User: What is the target, and where does the binder sit?

Model: It is a NIPSNAP domain-containing protein from Verrucomicrobiota, possibly just one domain of it. The site combines helices, strands and a leucine-rich N-terminal stretch, mixing hydrophobic and charged side chains. The structures here are models, and every effect on binding is a prediction drawn from them.

User: Here is the target: MKNKLLLILLTALLAFSGKTFAKDEAPYTEGTVWEITIVRAKHGMVEAYLKSITRTFDAVMRQAKKEGLILDYKILLGHPGNPSDFNVLLMVETRNMADQDNVRERWGKIVLEAEGDADQRFKIATDRVDMREVHGIKLMREITLNPKN

And the starting 94-residue minibinder: MEKKDYLINLRIKIKGSGPTLIRQRVKDVTEEEAEKMKDGAEEFVEELKKKYKELIEDAEVTVEETDDEDYPKVDSVEELLLDFKIALLRLLMI

Backbone model:
Amino acid sequence: MKNKLLLILLTALLAFSGKTFAKDEAPYTEGTVWEITIVRAKHGMVEAYLKSITRTFDAVMRQAKKEGLILDYKILLGHPGNPSDFNVLLMVETRNMADQDNVRERWGKIVLEAEGDADQRFKIATDRVDMREVHGIKLMREITLNPKN
Amino acid sequence: MEKKDYLINLRIKIKGSGPTLIRQRVKDVTEEEAEKMKDGAEEFVEELKKKYKELIEDAEVTVEETDDEDYPKVDSVEELLLDFKIALLRLLMI
């Protein structure tokens, strides 16, 4: 049995030849994995954007959490800052980066239920284009630093 | 006929976001079998591009040999398309 990571989005894949620390010498302890979508909701469009993702991101992630497909999700809203900076983070927590054998089956049920609404989902996504820019999507591991080092 | 592992890649660009690459591995198939799976995926992607041209800037399916086992495995066009649909759903909701 192999753990598979379902790769959903890739804007830039960095090949890491980086060094890892030995477990007992590591300056940190590993936690869960977060998928972080970095969004700039355009000036005057923050409420429209948030209402739009209530029907999509929030609805789907609420169900995914209920079914145990994800550990948690968070939506962080920042102040309207400088015009070019992001002001929304969409965050989805999973146990690890490894793929699960039944990921296709579990997520497939959600997709099949949504296919009857495919035209509506595309319409909502199309309308959202004018509300915001997606600056990136990152996979990140939560860590805890080891203070005695 | 020589059997190899292949990646079938979907590169899709949604307006307002950077391009997305979804890669799925087909194990132990001939080049002809991998091309048939690519052709099935291309049919789906071309229909998608036509129907949703106001959102999809570009989409392309490619195939290449691989010796990397870390990509998700698919055994059929049906599984490949389901994986693409799952990835697309997640793109559409942000």

What does G16I+L88Y do to the binder?

Model: It ranks far lower, so the parent sequence stays. Loop residue 16 trades its backbone hydrogen bond with target V134 for contact with target V129. In the second helix, residue 88 loses target F122, and the pose shifts. Branched isoleucine may suit this loop's backbone poorly, but the mutations are not separated.

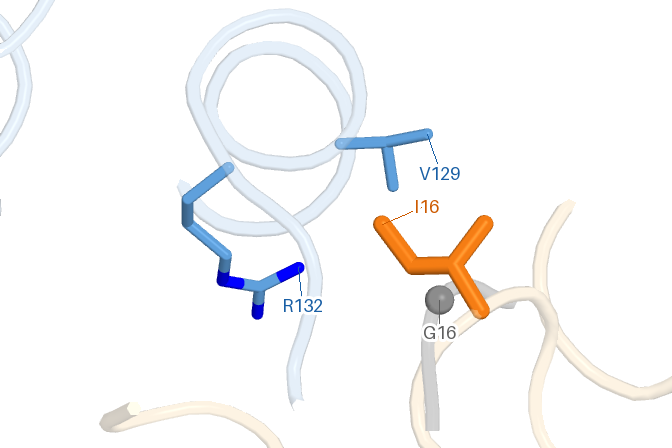
G16I near target V129 and R132, with the old side chain gray, the new one orange and target residues blue. Each close-up shows one of several predicted models, with close polar atoms joined by dashes; some don't hold up in repeat predictions, and the text doesn't count them.

User: What about E79L+A87L+L88E?

Model: This mutant also ranks far lower and is dropped. Leucine at 79, in the second helix, reaches target L13 but cannot keep glutamate's salt bridge to target R104. Neither binder L87 nor E88 holds a lasting contact. Losing the charge pair plausibly contributes, though the binder also moves.

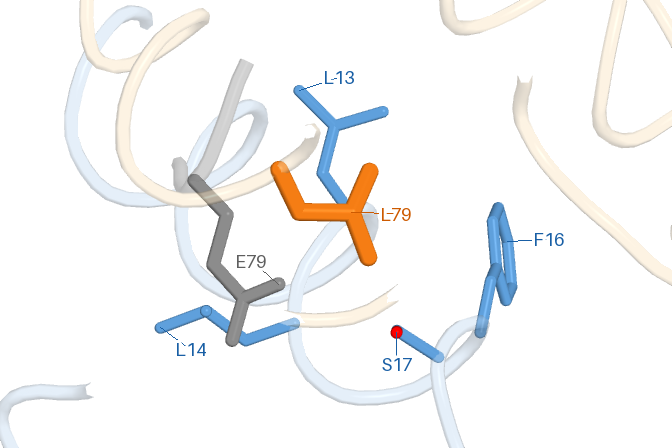
E79L near target L13, L14, F16 and S17, with the old binder overlaid on the new pose.

User: And E64S+L88F?

Model: It ranks higher and becomes the parent sequence. Neither new side chain, including S64 in the third strand, steadily touches the target. As the pose shifts, binder T20, E54 and K85 gain contact with target I8, F122 and L112, respectively, while K85 loses its salt bridge to target E115. The contacts leave the gain unexplained, but show that residue 88 can give up target F122 in a better design.

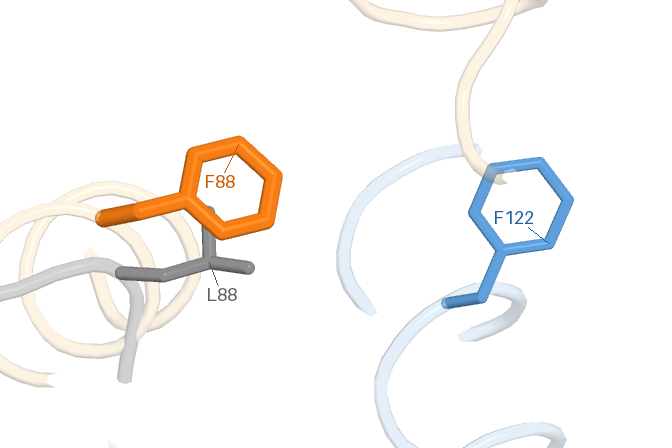
L88F beside target F122.

User: How does L55V+I94F fare?

Model: It ranks lower and is not kept. The shorter valine at loop position 55 retains target A125 and T126 but misses F122. The binder's C-terminal phenylalanine keeps its backbone hydrogen bonds to target Y49 and R132, exchanging contact with V134 for F57. Lost reach or added bulk could be responsible.

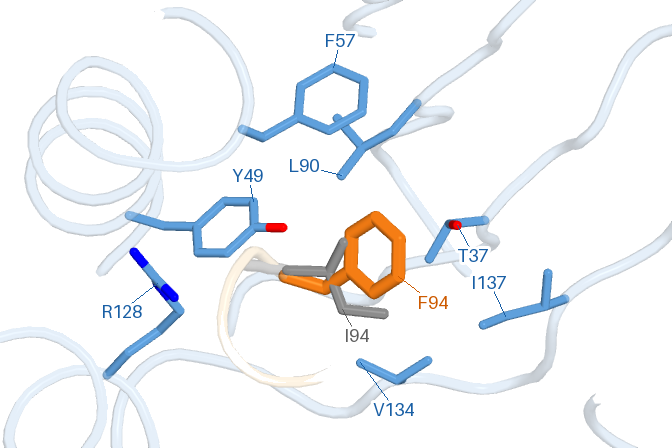
I94F among target T37, Y49, F57, L90, R128, V134 and I137.

User: What happens with D83E+R90K?

Model: The ranking is about level, and the parent sequence stands. Both second-helix positions keep their charge. Binder E83 preserves the salt bridge to target R104 and adds a hydrogen bond to T11. Binder K90 loses the bridge to target E35 but stays against W107 and gains L10 and V111. These exchanges may offset each other.

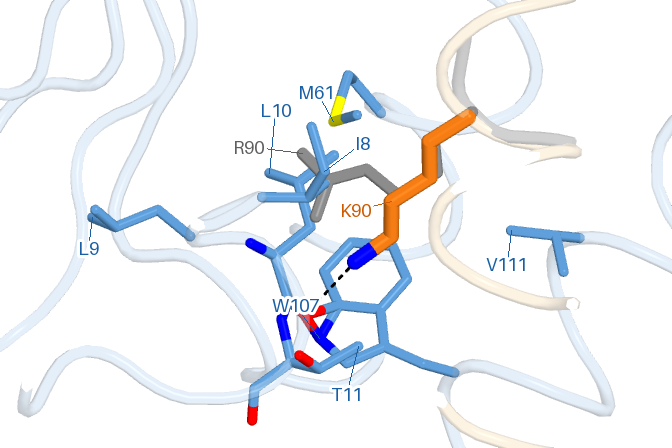
R90K with target I8, L9, L10, T11, M61, W107 and V111.

User: What about I22A+L92I?

Model: The pair ranks lower and is set aside. Binder residue 22, in the second strand, only grazes the target in either form. Near the end of the second helix, I92 keeps the backbone hydrogen bond to target R128 but loses A125. Leucine's shape may fit better, although trimming residue 22 could also disturb the binder's fold.

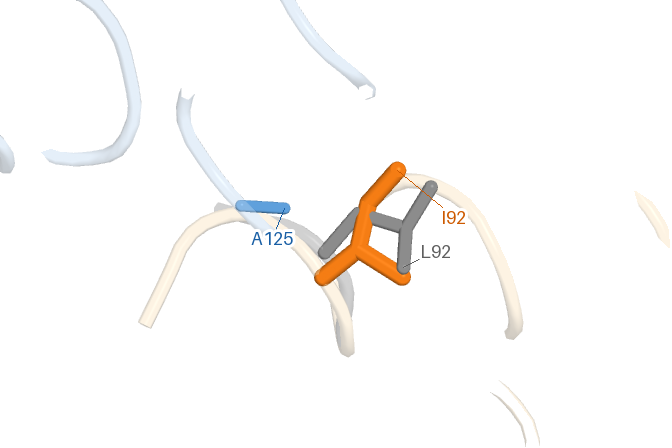
L92I beside target A125.

User: And R11S+I86W+M93Q?

Model: That ranks far lower, leaving the parent sequence in place. Serine at 11, in the first strand, loses a marginal contact with target N3. In the second helix, W86 touches target V111 instead of W107 and G108. Binder Q93 gives up side-chain contact with target F57 and V60 while hydrogen-bonding to E115. The pose moves, perhaps because tryptophan is too large beside the target helix.

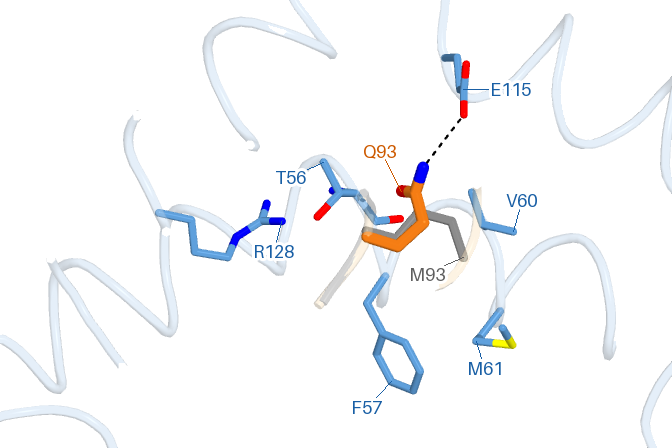
M93Q among target T56, F57, V60, M61, E115 and R128.

User: What does K51F+L92F do?

Model: It ranks far lower and is discarded. Binder F51, in the first helix, settles against target A118, and F92 keeps leucine's contacts with target A125 and R128. Farther away, binder S17 and T20 lose target V134 and I8. The local contacts don't explain the drop; the added rings may force the accompanying change of pose.

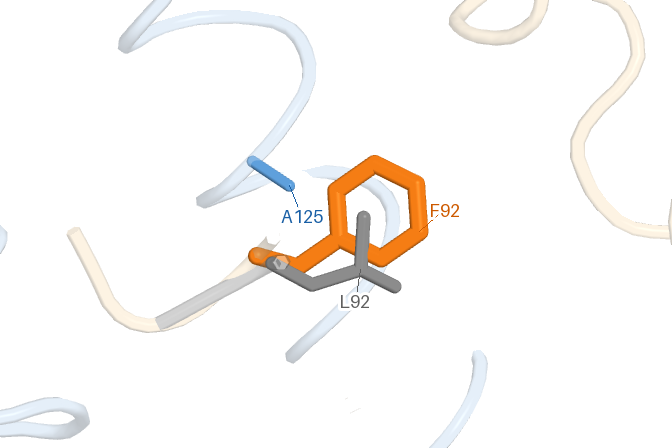
L92F beside target A125.

User: How about F44T+L81Q?

Model: Its rank is essentially unchanged, and it is not carried forward. These positions, in the binder's first and second helices, have no stable target contact before or after. Binder K85 loses target L112, but the polar replacements appear tolerated.

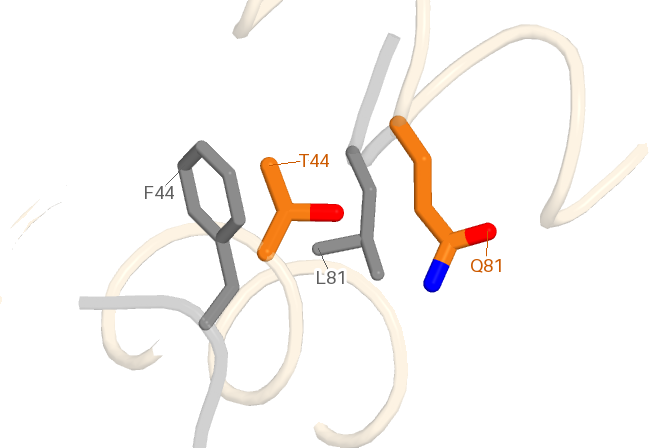
F44T+L81Q, with no target residue close enough to draw.

User: What comes of G16N+G18A+M93A?

Model: This mutant ranks higher and takes over as the parent sequence. Binder N16 keeps the backbone hydrogen bond with target V134, while touching V129 and hydrogen-bonding to its backbone. Binder A18, in the same loop, also bonds to the V134 backbone, and binder K15 gains a salt bridge to target D130.

Binder A93 sheds methionine's side-chain contacts with target F57 and V60 but keeps backbone bonds to T56 and R128 and adds one with F57. A better-anchored loop is a plausible reason for the gain, though the pose shifts and no mutation is isolated.

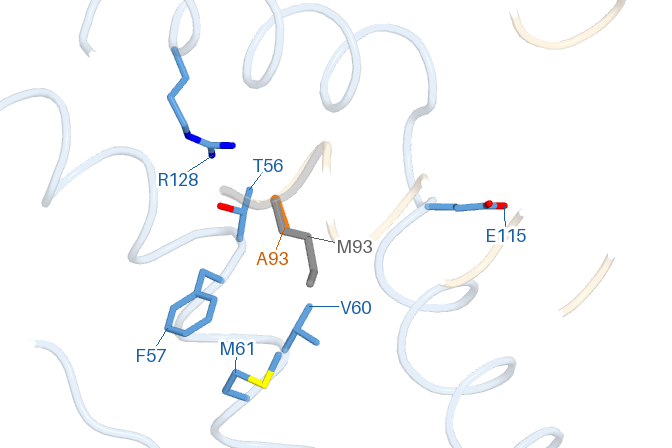
M93A among target T56, F57, V60, M61, E115 and R128.

User: And N16I+Y71D+A87V?

Model: It ranks far lower, so the parent sequence holds. Binder I16 still touches target V129, but the loop's backbone bonds to V134 and its salt bridge to D130 disappear. Binder loop residue 71 loses target L6, and helix residue 87 loses target L9. Both mutants with I16 lose that residue's bond to V134, suggesting that hydrophobic contact is a poor substitute.

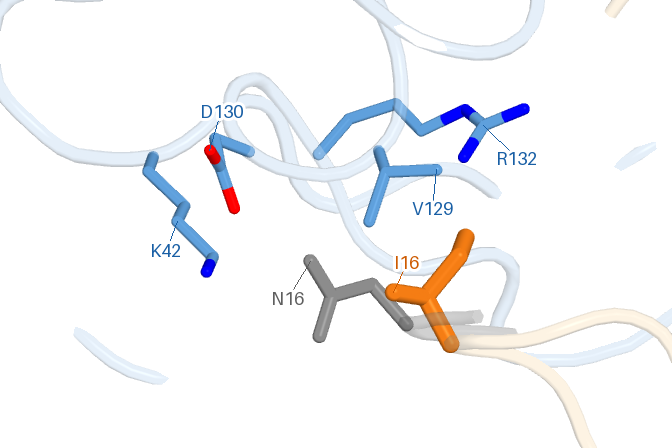
N16I near target K42, V129, D130 and R132.

User: What about T20A+R90K+A93G?

Model: It ranks roughly even with the parent sequence, which is retained. Binder strand residue 20 loses target L7, and K90 keeps W107 but loses L9 and E35. Binder G93 still makes backbone bonds to target T56 and F57. This suggests that position 93 needs little side chain and that the E35 salt bridge is dispensable.

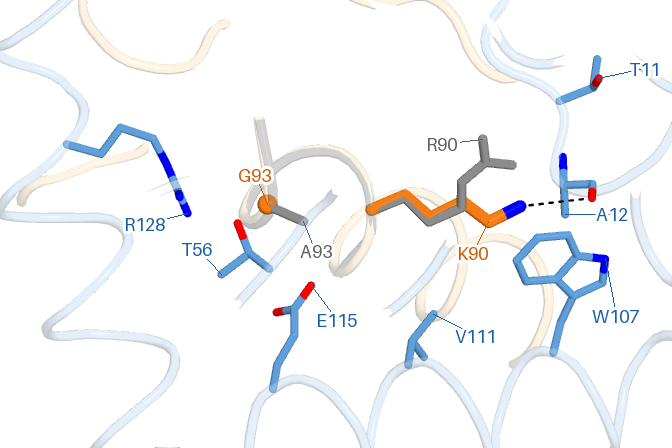
R90K+A93G with target T11, A12, T56, W107, V111, E115 and R128.

User: How does K15I+P19N fare?

Model: It ranks far lower and is dropped. No reliable pose emerges, so its contacts are unknown. In the parent sequence, binder K15 lies against target V129 and pairs with D130, while P19 only brushes target L5. Removing the charge or proline's rigidity might unsettle this loop.

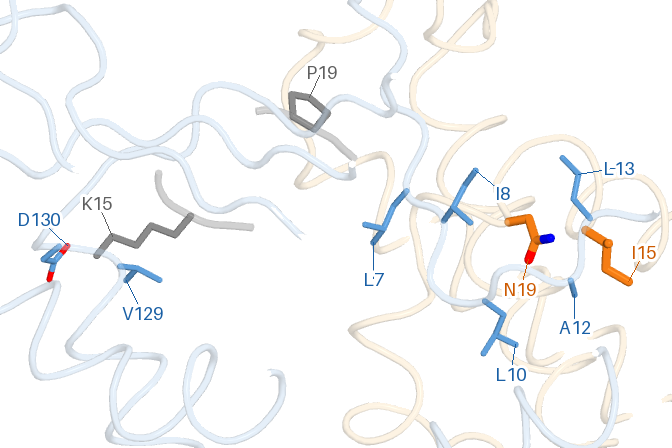
K15I+P19N overlaid on the parent sequence's pose, with target L7, I8, L10, A12, L13, V129 and D130.

User: What happens with A18L+K51E+E79K?

Model: The combination ranks lower and is not adopted. Binder L18 keeps its backbone bond with target V134 and adds contact with H135, while residue 51 remains peripheral. Binder K79 finds a salt bridge to target D101 but puts positive charge beside R104, which also loses its hydrogen bond to binder K73. Repulsion may contribute.

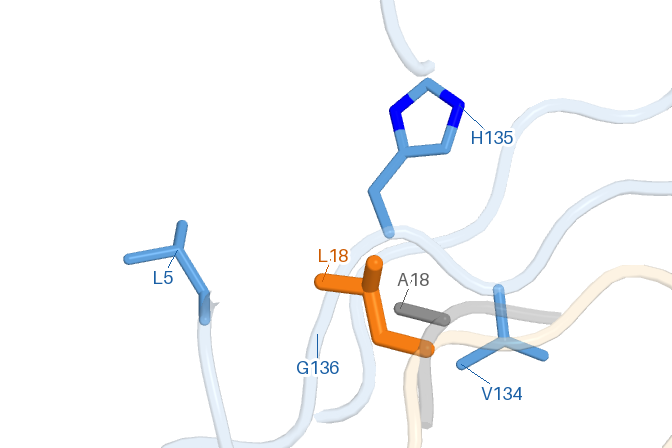
A18L with target L5, V134, H135 and G136.

User: And D70L+E79Q+I86M?

Model: It ranks lower, and the parent sequence remains. Binder loop residue L70 only skims target L14, A15 and F16. Neutral Q79 touches target R104 without a salt bridge, and M86 keeps W107 and V111 but loses L9 and G108 as the pose shifts. Every replacement at 79 removes the R104 charge pair and appears in a lower-ranked mutant, though always alongside other mutations.

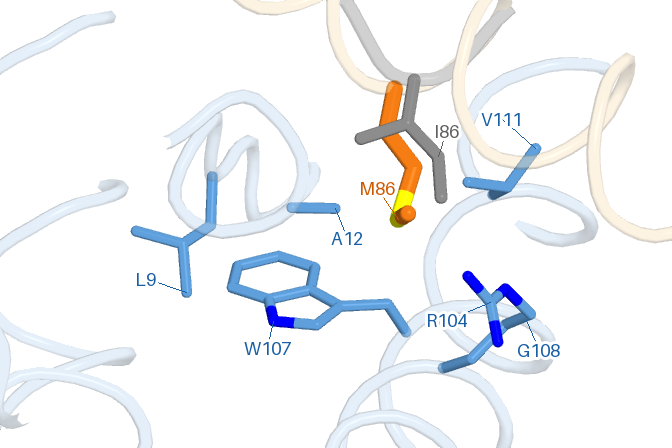
I86M among target L9, A12, R104, W107, G108 and V111.

User: Which design is best overall?

Model: The one carrying G16N+G18A+E64S+L88F+M93A. It ranks higher than the start, and its predicted interface is confident.

Its sequence is: MEKKDYLINLRIKIKNSAPTLIRQRVKDVTEEEAEKMKDGAEEFVEELKKKYKELIEDAEVTVSETDDEDYPKVDSVEELLLDFKIAFLRLLAI

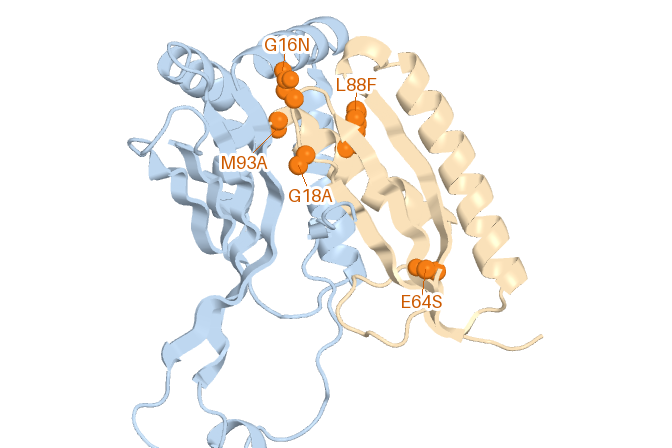
The final complex, with the target pale blue, the binder pale orange and side chains that differ from the start as orange spheres.

User: What does this target want from a binder?

Model: The predictions favor a loop that pairs with the backbone of target V134, with asparagine at binder position 16, alanine at 18 and lysine at 15 facing target D130. They also favor acidic residues at binder 79 and 83 beside target R104.

Medium-sized hydrophobic side chains cover much of the rest: binder I86 against target W107, G108 and V111, L55 against F122, L92 against A125, and I94 against L90 and V134. Binder position 93 can be small, bonding through its backbone, and 90 accepts arginine or lysine.

The modeled results argue against isoleucine at binder 16, losing the negative charge at 79, and large aromatics at 86, 92 or 94. Because the mutations come in groups, each of these preferences remains an inference.